# Comparing antibody mutants against an integration host factor-like protein

The target is an integration host factor-like protein containing a helix-two turn-helix domain. The site covered by the antibody spans several helices and their connecting loops, mixing charged, polar and hydrophobic side chains.

Target sequence: MSPAANSPTKHTAAPERSLNQRMDALQKANVIRTRRAQLKRDLKAGRVSIHQLLLEPPEFLETAKVFDMLLAVPKYGRVKANKILQTCRISPSKTIGGLSDRQRAELVGMLRK

Starting antibody variable domains: VH: QVQLQESGPGLVKPSETLSLTCTVSGFSVSNAILHWVRQAPGKGLEWLGVIYFGGIMDYNTPFTSRLTISVDTSKNQFSLKLSSVTAADTAVYYCARSKYRIIDHWGQGTLVTVSS VL: EIVLTQSPDFQSVTPKEKVTITCRASQSVSNYLHWYQQKPDQSPKLLIKHAGELMSGIPSRFSGSGSGTDFTLTINSLEAEDAATYYCQQSNSLTYTFGQGTKLEIK

Backbone model:
Amino acid sequence: MSPAANSPTKHTAAPERSLNQRMDALQKANVIRTRRAQLKRDLKAGRVSIHQLLLEPPEFLETAKVFDMLLAVPKYGRVKANKILQTCRISPSKTIGGLSDRQRAELVGMLRK
Amino acid sequence: QVQLQESGPGLVKPSETLSLTCTVSGFSVSNAILHWVRQAPGKGLEWLGVIYFGGIMDYNTPFTSRLTISVDTSKNQFSLKLSSVTAADTAVYYCARSKYRIIDHWGQGTLVTVSS
Amino acid sequence: EIVLTQSPDFQSVTPKEKVTITCRASQSVSNYLHWYQQKPDQSPKLLIKHAGELMSGIPSRFSGSGSGTDFTLTINSLEAEDAATYYCQQSNSLTYTFGQGTKLEIK
Repeated sequence: MSPAANSPTKHTAAPERSLNQRMDALQKANVIRTRRAQLKRDLKAGRVSIHQLLLEPPEFLETAKVFDMLLAVPKYGRVKANKILQTCRISPSKTIGGLSDRQRAELVGMLRK
Repeated sequence: QVQLQESGPGLVKPSETLSLTCTVSGFSVSNAILHWVRQAPGKGLEWLGVIYFGGIMDYNTPFTSRLTISVDTSKNQFSLKLSSVTAADTAVYYCARSKYRIIDHWGQGTLVTVSS
Repeated sequence: EIVLTQSPDFQSVTPKEKVTITCRASQSVSNYLHWYQQKPDQSPKLLIKHAGELMSGIPSRFSGSGSGTDFTLTINSLEAEDAATYYCQQSNSLTYTFGQGTKLEIK
């Protein structure tokens, strides 16, 4: 048994990889933020349908809160958005990627009306 | 690996119902977003409809009264029924999968001819 | 319904030359515009997603650009194997729609 498989190169490489990983993560986060901002403008303008968006969200929305995306649609204020989520038994902190099939179906059904 | 395969009759009489099945492997129909697309001979691609997680469906507007898409999770299949067909429904029919709003995998297609 | 209009409908091209195919959307599709290649008797093959993101395994001579309503597929230094029909497709909104296609032939 060779439990000492760890090598010095693991420690030596970690700072450089960690820095490159941080810069890559910052670039990806900026792209996500920019794409979400544009999508919210499209929702506000009615160019994109919130219920169609929820049926098959783009990858950059997986970690976005459902509540925040609802608020981007002009006809939904905080009270109305909270009521919609409460009726569907969806937490205000729920992410789009975290919706169950039941939650997605119920939410979309309410929003299509 | 992801595979889709269409099957069904190649010949359907006018006014009858066109019925096709897509058998998938490498993923479950219950965890997928699945489409039907057709192509008349020598013509372009025409999107027919989609079935989402949980069984929600959307159809291309001209087909809403004639088209039914359904899923059989026990057989890992999904199906197309198009009623009241005419010669204009003669086409190669494709099933396809999408992810993140991108159709990334297609079946090989099956020709259906509508003729008396 | 979002109409996608491709240009040209048909083009006969000498090998090694540059080919440009355009796709115009009747309303903005943001970057939800994708390009497919279809060879005779084959199913469509995804080349480019999101206007400019080349799919894995697709030769680098293919590139795409554009956003909103005006999009371009470019093939630099055309190869004989590139003879096919090319379609743009939008997934910004349902109904999903395809362009009418551009058929490329090799001289």

Heavy-chain residues carry the prefix H:, light-chain residues carry L:, and target residues have no prefix. Numbering runs sequentially along each chain. Each mutant is compared with the parent sequence, meaning the best design up to that point. Every structure, gain, loss and neutral result here is a computational estimate, not a measurement.

## 1. What does H:F53K do in CDR-H2?

Prediction: H:F53K is expected to help. The phenylalanine only grazes target D101 and R104, and the lysine makes similarly faint contact with D101. A positive charge near that aspartate may be the advantage, although no salt bridge appears. This mutant becomes the parent sequence.

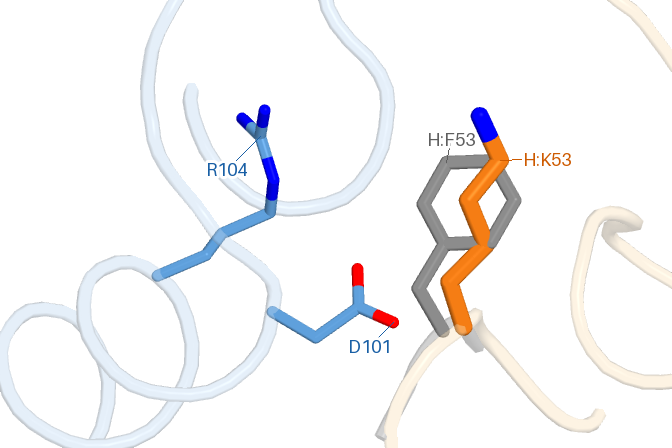
H:F53K beside D101 and R104, with the old side chain in gray, the new one in orange and target residues in blue. Only one of the repeated predictions is pictured each time, with dashes for its possible hydrogen bonds; some don't hold up in repeat predictions, and the text doesn't count them.

## 2. How does H:I33T fare in CDR-H1?

Prediction: H:I33T makes little difference in silico and is not kept. Threonine, branched like isoleucine, still rests against target E56. Elsewhere, H:K53 gains a salt bridge to D101, while H:I56 loses contact with V108 and H:R101 loses its hydrogen bond to the E56 backbone. These shifts may cancel out.

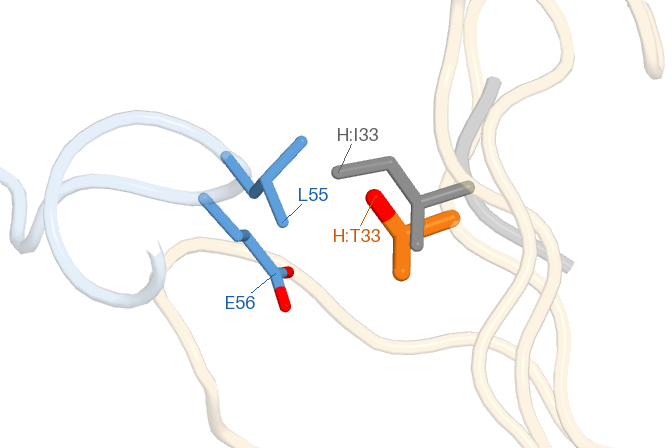
H:I33T with target L55 and E56.

## 3. Does the change of branching in H:I56L matter?

Prediction: No real effect is expected from H:I56L, so isoleucine stays. Either side chain at this CDR-H2 position lies against target L55, A105 and V108, suggesting that this hydrophobic patch accepts both shapes.

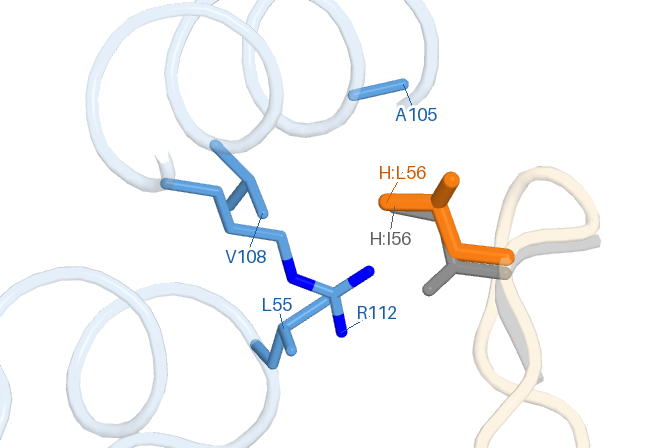
H:I56L among target L55, A105, V108 and R112.

## 4. What happens with H:K53A?

Prediction: H:K53A underperforms in silico, and lysine is retained. Both residues only skim target D101, so direct contacts do not explain the drop. Still, lysine ranks above both a large and a small uncharged residue here, which fits a longer-range attraction to the aspartate.

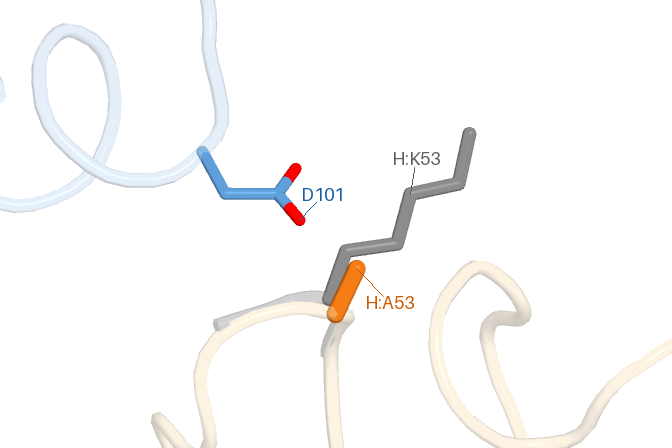
H:K53A near target D101.

## 5. How does CDR-H3 respond to H:R101Q?

Prediction: H:R101Q performs on a par with the parent sequence and is set aside. Like arginine, glutamine sits against target E56, hydrogen bonds to its backbone and bonds to it through its own main chain. The bond to the Q52 backbone goes, as does the contact of L:Y32 with P58. Holding E56 may matter more here than carrying a charge.

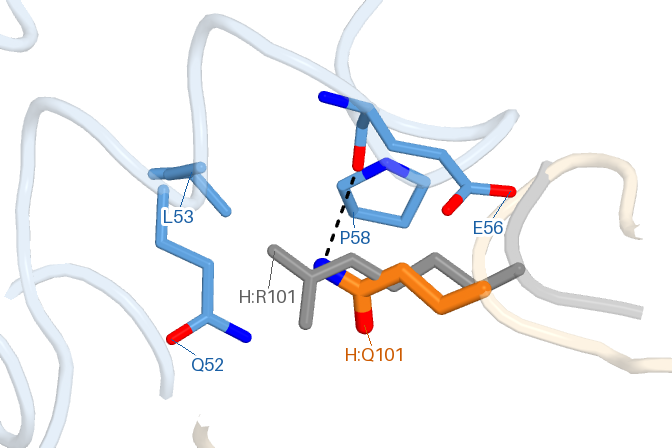
H:R101Q with target Q52, L53, E56 and P58.

## 6. What about H:Y100S, one position earlier?

Prediction: H:Y100S is expected to hurt badly. The tyrosine lies across target P58, E59 and E62 and hydrogen bonds to E62. Serine offers only a main-chain hydrogen bond to E56, and H:I56 also slips off A105. Losing the ring's broad contact is the likely cost, and tyrosine stays.

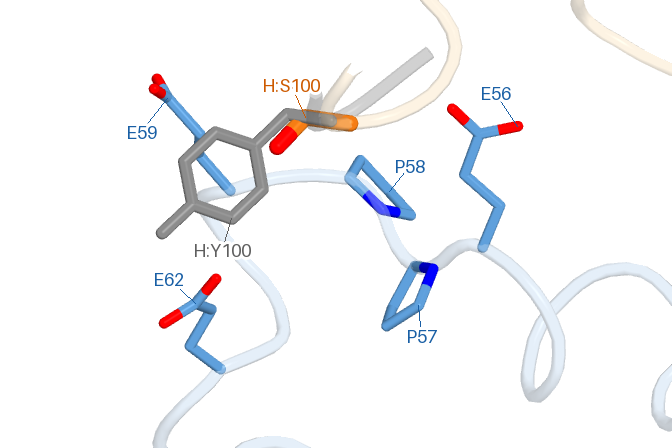
H:Y100S alongside target E56, P57, P58, E59 and E62.

## 7. What does L:Y32S do in CDR-L1?

Prediction: L:Y32S outperforms the parent sequence in silico. The tyrosine rests on target P58 and F60, whereas serine has no lasting contact with the target. However, L:S30 gains a hydrogen bond to D42 and L:H50 settles against R35, even as H:I56 leaves A105 and V108. Removing the ring may let the light chain seat more favorably. The mutation is carried forward with H:F53K.

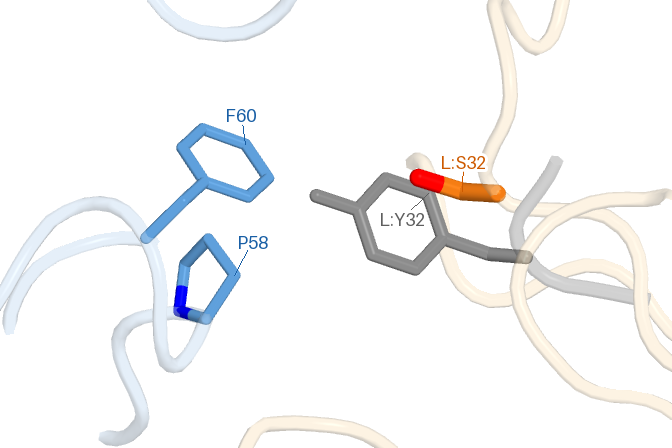
L:Y32S near target P58 and F60.

## 8. Does H:K99T change anything in CDR-H3?

Prediction: H:K99T is expected to be neutral and is not adopted. Lysine and threonine both merely brush target E56, so the positive charge seems to add little despite the nearby glutamate.

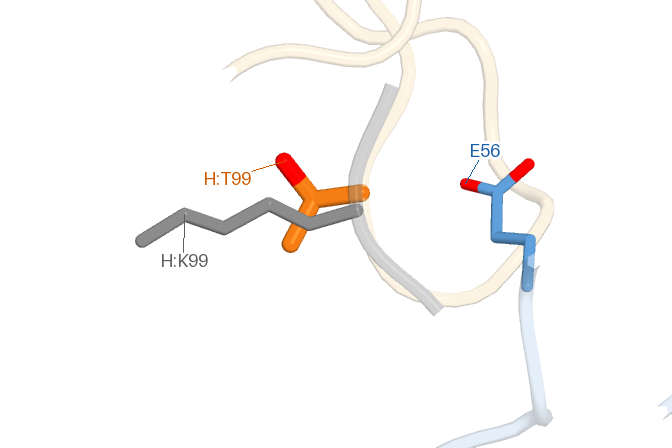
H:K99T beside target E56.

## 9. What follows from H:Y52G in CDR-H2?

Prediction: The H:Y52G mutant comes out about level, and the parent sequence stands. Tyrosine presses against target L55 and E56, while glycine hardly reaches L55. Neighbors appear to compensate: H:V50 and H:K53 now meet L55, and H:K53 forms a backbone-to-backbone hydrogen bond with it. Against that, H:Y100 loses contact with P58, and hydrogen bonds from H:R101 to the Q52 backbone and from L:S30 to D42 disappear.

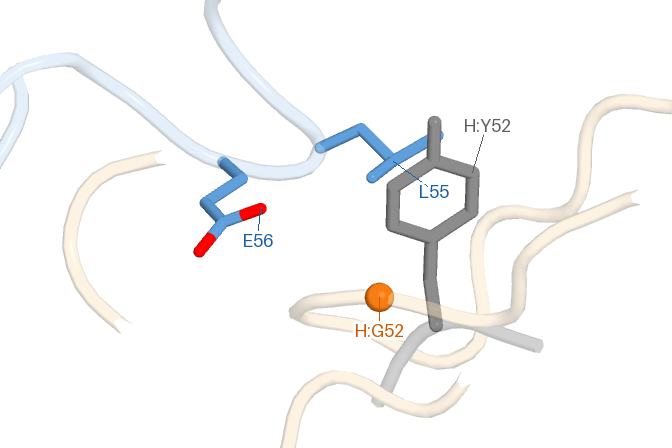
H:Y52G with target L55 and E56.

## 10. How does L:N92S fare in CDR-L3?

Prediction: L:N92S is expected to hurt and is dropped. Asparagine lightly touches target D42, R47 and V48, while serine grazes V48 and Q52. Elsewhere, L:Y96 gains a hydrogen bond to E56 and H:R101 loses contact with P58. The shorter side chain may fill this space less well, though such faint contacts leave the cause uncertain.

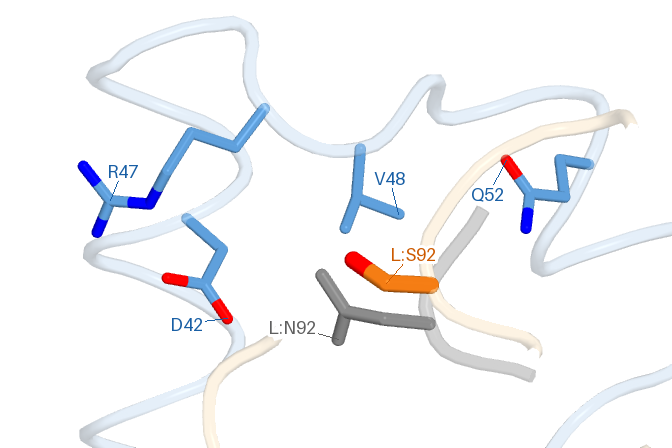
L:N92S among target D42, R47, V48 and Q52.

## 11. What is the effect of L:K49R in the framework?

Prediction: With L:K49R, computed performance is essentially unchanged, so lysine remains. Both side chains are positive and only just reach target E59, which probably leaves the interface much as it was.

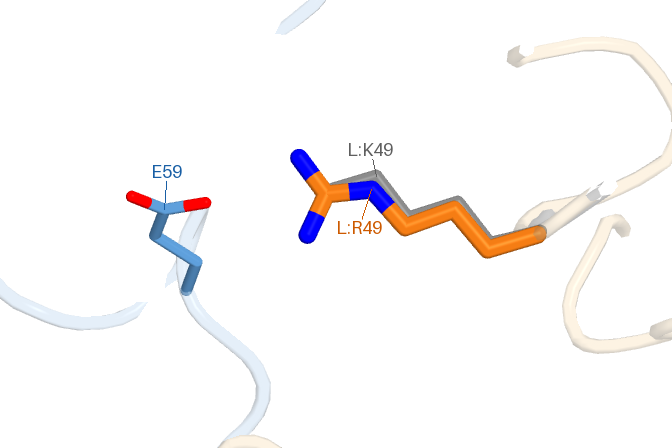
L:K49R near target E59.

## 12. What happens with L:N92L?

Prediction: L:N92L is expected to help. Where asparagine makes only glancing contacts, leucine fits against target D42 and V48. In the heavy chain, H:K53 now lies against D101 and H:D58 forms a salt bridge with R112. Leucine ranks above asparagine and asparagine above serine, suggesting that this spot rewards filling the space beside the nonpolar valine. The mutation joins the parent sequence.

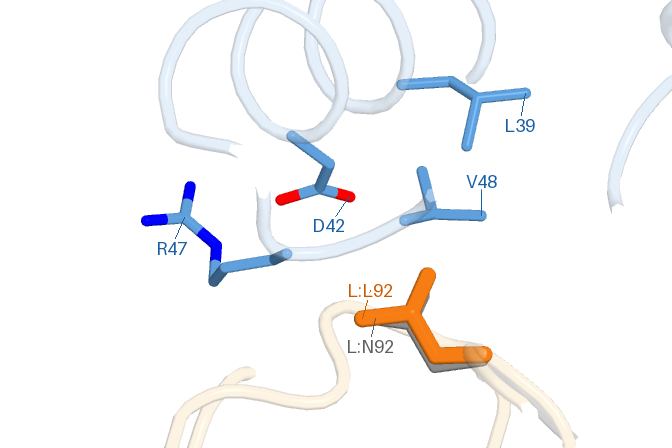
L:N92L with target L39, D42, R47 and V48.

## 13. Does the added methyl group of L:S28T matter?

Prediction: L:S28T neither helps nor hurts appreciably in silico, and is left out. At this CDR-L1 position, threonine makes fuller contact with target R47 than serine does. That gain may be offset by losing the salt bridge from H:D58 to R112 and the contact of L:L92 with V48.

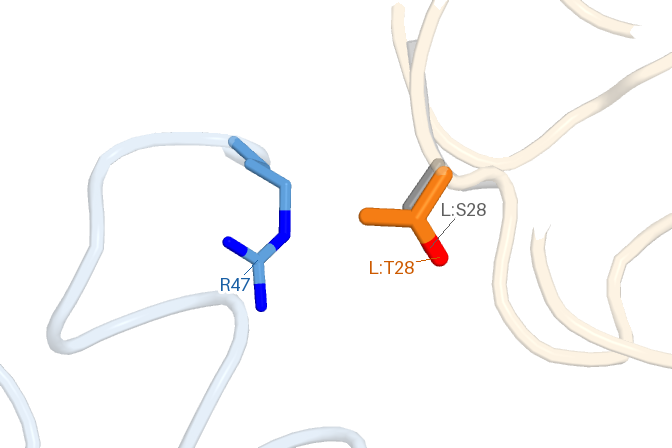
L:S28T beside target R47.

## 14. How does CDR-L1 respond to L:S30R?

Prediction: L:S30R underperforms by a wide margin in silico. Serine nestles against target Q38 and hydrogen bonds to Q38 and D42. Arginine still touches Q38 and forms a salt bridge with D42, but gives up the Q38 hydrogen bond and brings its positive charge close to R47.

Contacts of H:K53 with D101, H:R101 with L53 and L:H50 with R35 also vanish. Bulk and repulsion probably outweigh the new salt bridge, and serine stays.

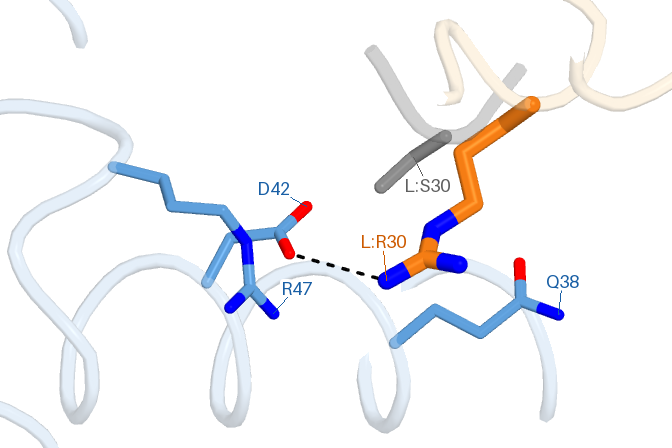
L:S30R among target Q38, D42 and R47.

## 15. What does H:K99N do?

Prediction: H:K99N roughly matches the parent sequence, which is kept. Both residues hydrogen bond to target E56 through the antibody's main chain. Such a bond needs no particular side chain, which may explain why lysine, threonine and asparagine behave alike here.

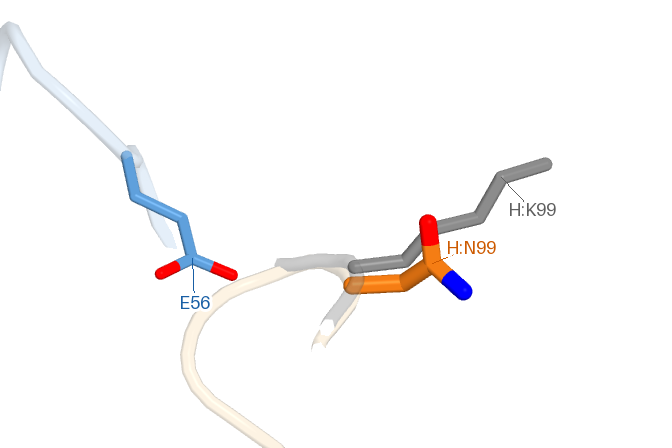
H:K99N with target E56.

## 16. How does H:Y100R fare?

Prediction: H:Y100R is expected to hurt severely and is rejected. Arginine keeps the main-chain bond to target E56 and the contact with E59, and forms salt bridges with E59 and E62. It lacks tyrosine's close fit against P58 and E62, however. H:K53 also loses its packing with D101, H:R101 its packing with L53, and L:S30 its hydrogen bond to Q38. Together with the serine mutant, this suggests that the ring's shape matters and that complementary charge cannot replace it.

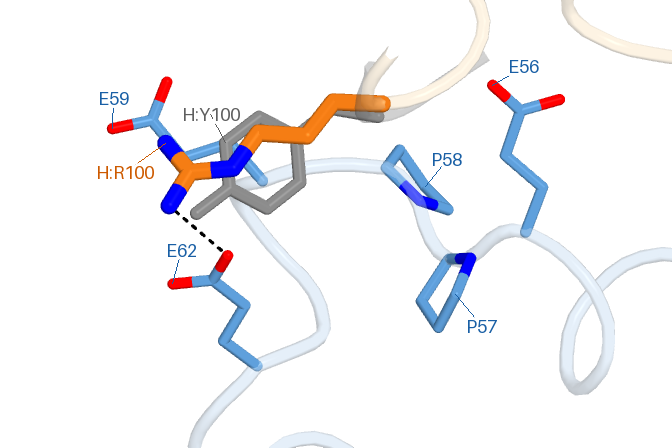
H:Y100R alongside target E56, P57, P58, E59 and E62.

## 17. What is the effect of L:S30Y?

Prediction: In silico, L:S30Y underperforms the parent sequence and is not kept. Tyrosine lies against target Q38 and D42 and preserves a hydrogen bond to D42, but not serine's bond to Q38. The salt bridge from H:D58 to R112 breaks, and contacts of H:K53 with D101 and H:R101 with L53 are lost. As with arginine, a large residue here seems to disturb the wider interface.

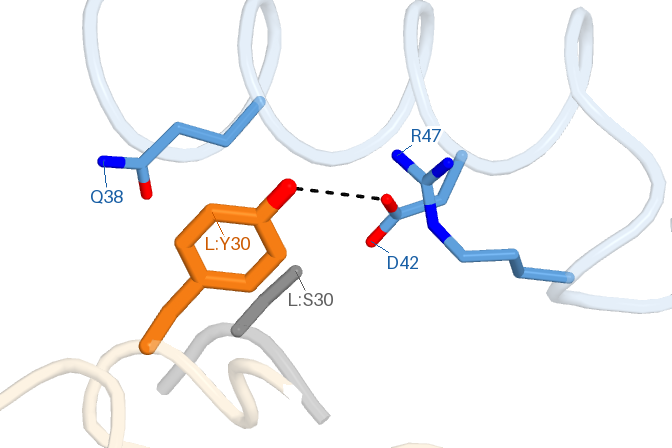
L:S30Y with target Q38, D42 and R47.

## 18. What does H:S98N do in CDR-H3?

Prediction: H:S98N is expected to hurt, so serine is retained. Serine hydrogen bonds to target E56, whereas asparagine simply leans on it. E56 picks up bonds from H:H35 and L:Y96 but loses those from the main chain of H:Y100 and H:R101. The larger side chain probably disrupts the way the loop cradles this glutamate.

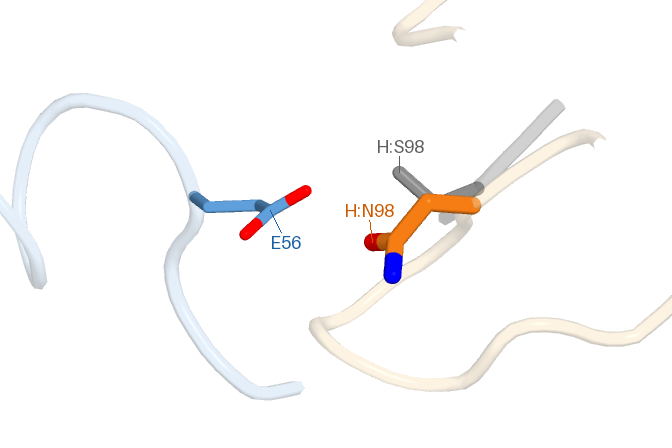
H:S98N beside target E56.

## What does this target want from a binder?

The best design overall combines H:F53K, L:Y32S and L:N92L. It far outperforms the starting antibody in silico, and its interface is predicted with confidence.

Final sequence: VH: QVQLQESGPGLVKPSETLSLTCTVSGFSVSNAILHWVRQAPGKGLEWLGVIYKGGIMDYNTPFTSRLTISVDTSKNQFSLKLSSVTAADTAVYYCARSKYRIIDHWGQGTLVTVSS VL: EIVLTQSPDFQSVTPKEKVTITCRASQSVSNSLHWYQQKPDQSPKLLIKHAGELMSGIPSRFSGSGSGTDFTLTINSLEAEDAATYYCQQSLSLTYTFGQGTKLEIK

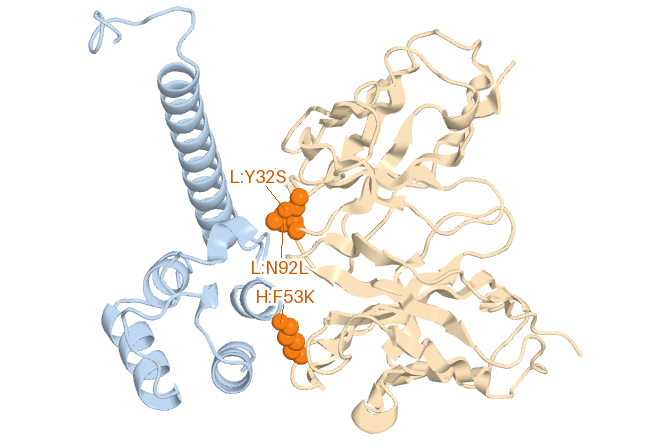
The whole final complex, with the target in pale blue, the antibody in pale orange and the side chains from H:F53K, L:Y32S and L:N92L as orange spheres.

The predictions favor a CDR-H3 that surrounds target E56 with hydrogen bonds, from the small hydroxyl side chain of H:S98 and the main chain of H:K99 through H:R101. They strongly favor tyrosine at H:100, covering P58, E59 and E62.

In the light chain, they favor a small hydrogen-bonding residue at L:30 for Q38 and D42, serine over tyrosine at L:32, and a hydrophobic leucine at L:92 against D42 and V48. In CDR-H2, the preference is for a positive lysine at H:53 near D101, with either isoleucine or leucine at H:56 beside L55. Salt bridges from H:D58 to R112 and L:E53 to R35 also feature in the modelled interface, though no mutant tests them directly.

The changes to avoid, by these estimates, are bulky residues at L:30, asparagine at H:98, serine at L:92, loss of the charge at H:53 and loss of the ring at H:100. Even beside acidic target residues, arginine is predicted to be a poor trade for the close-fitting L:S30 or H:Y100.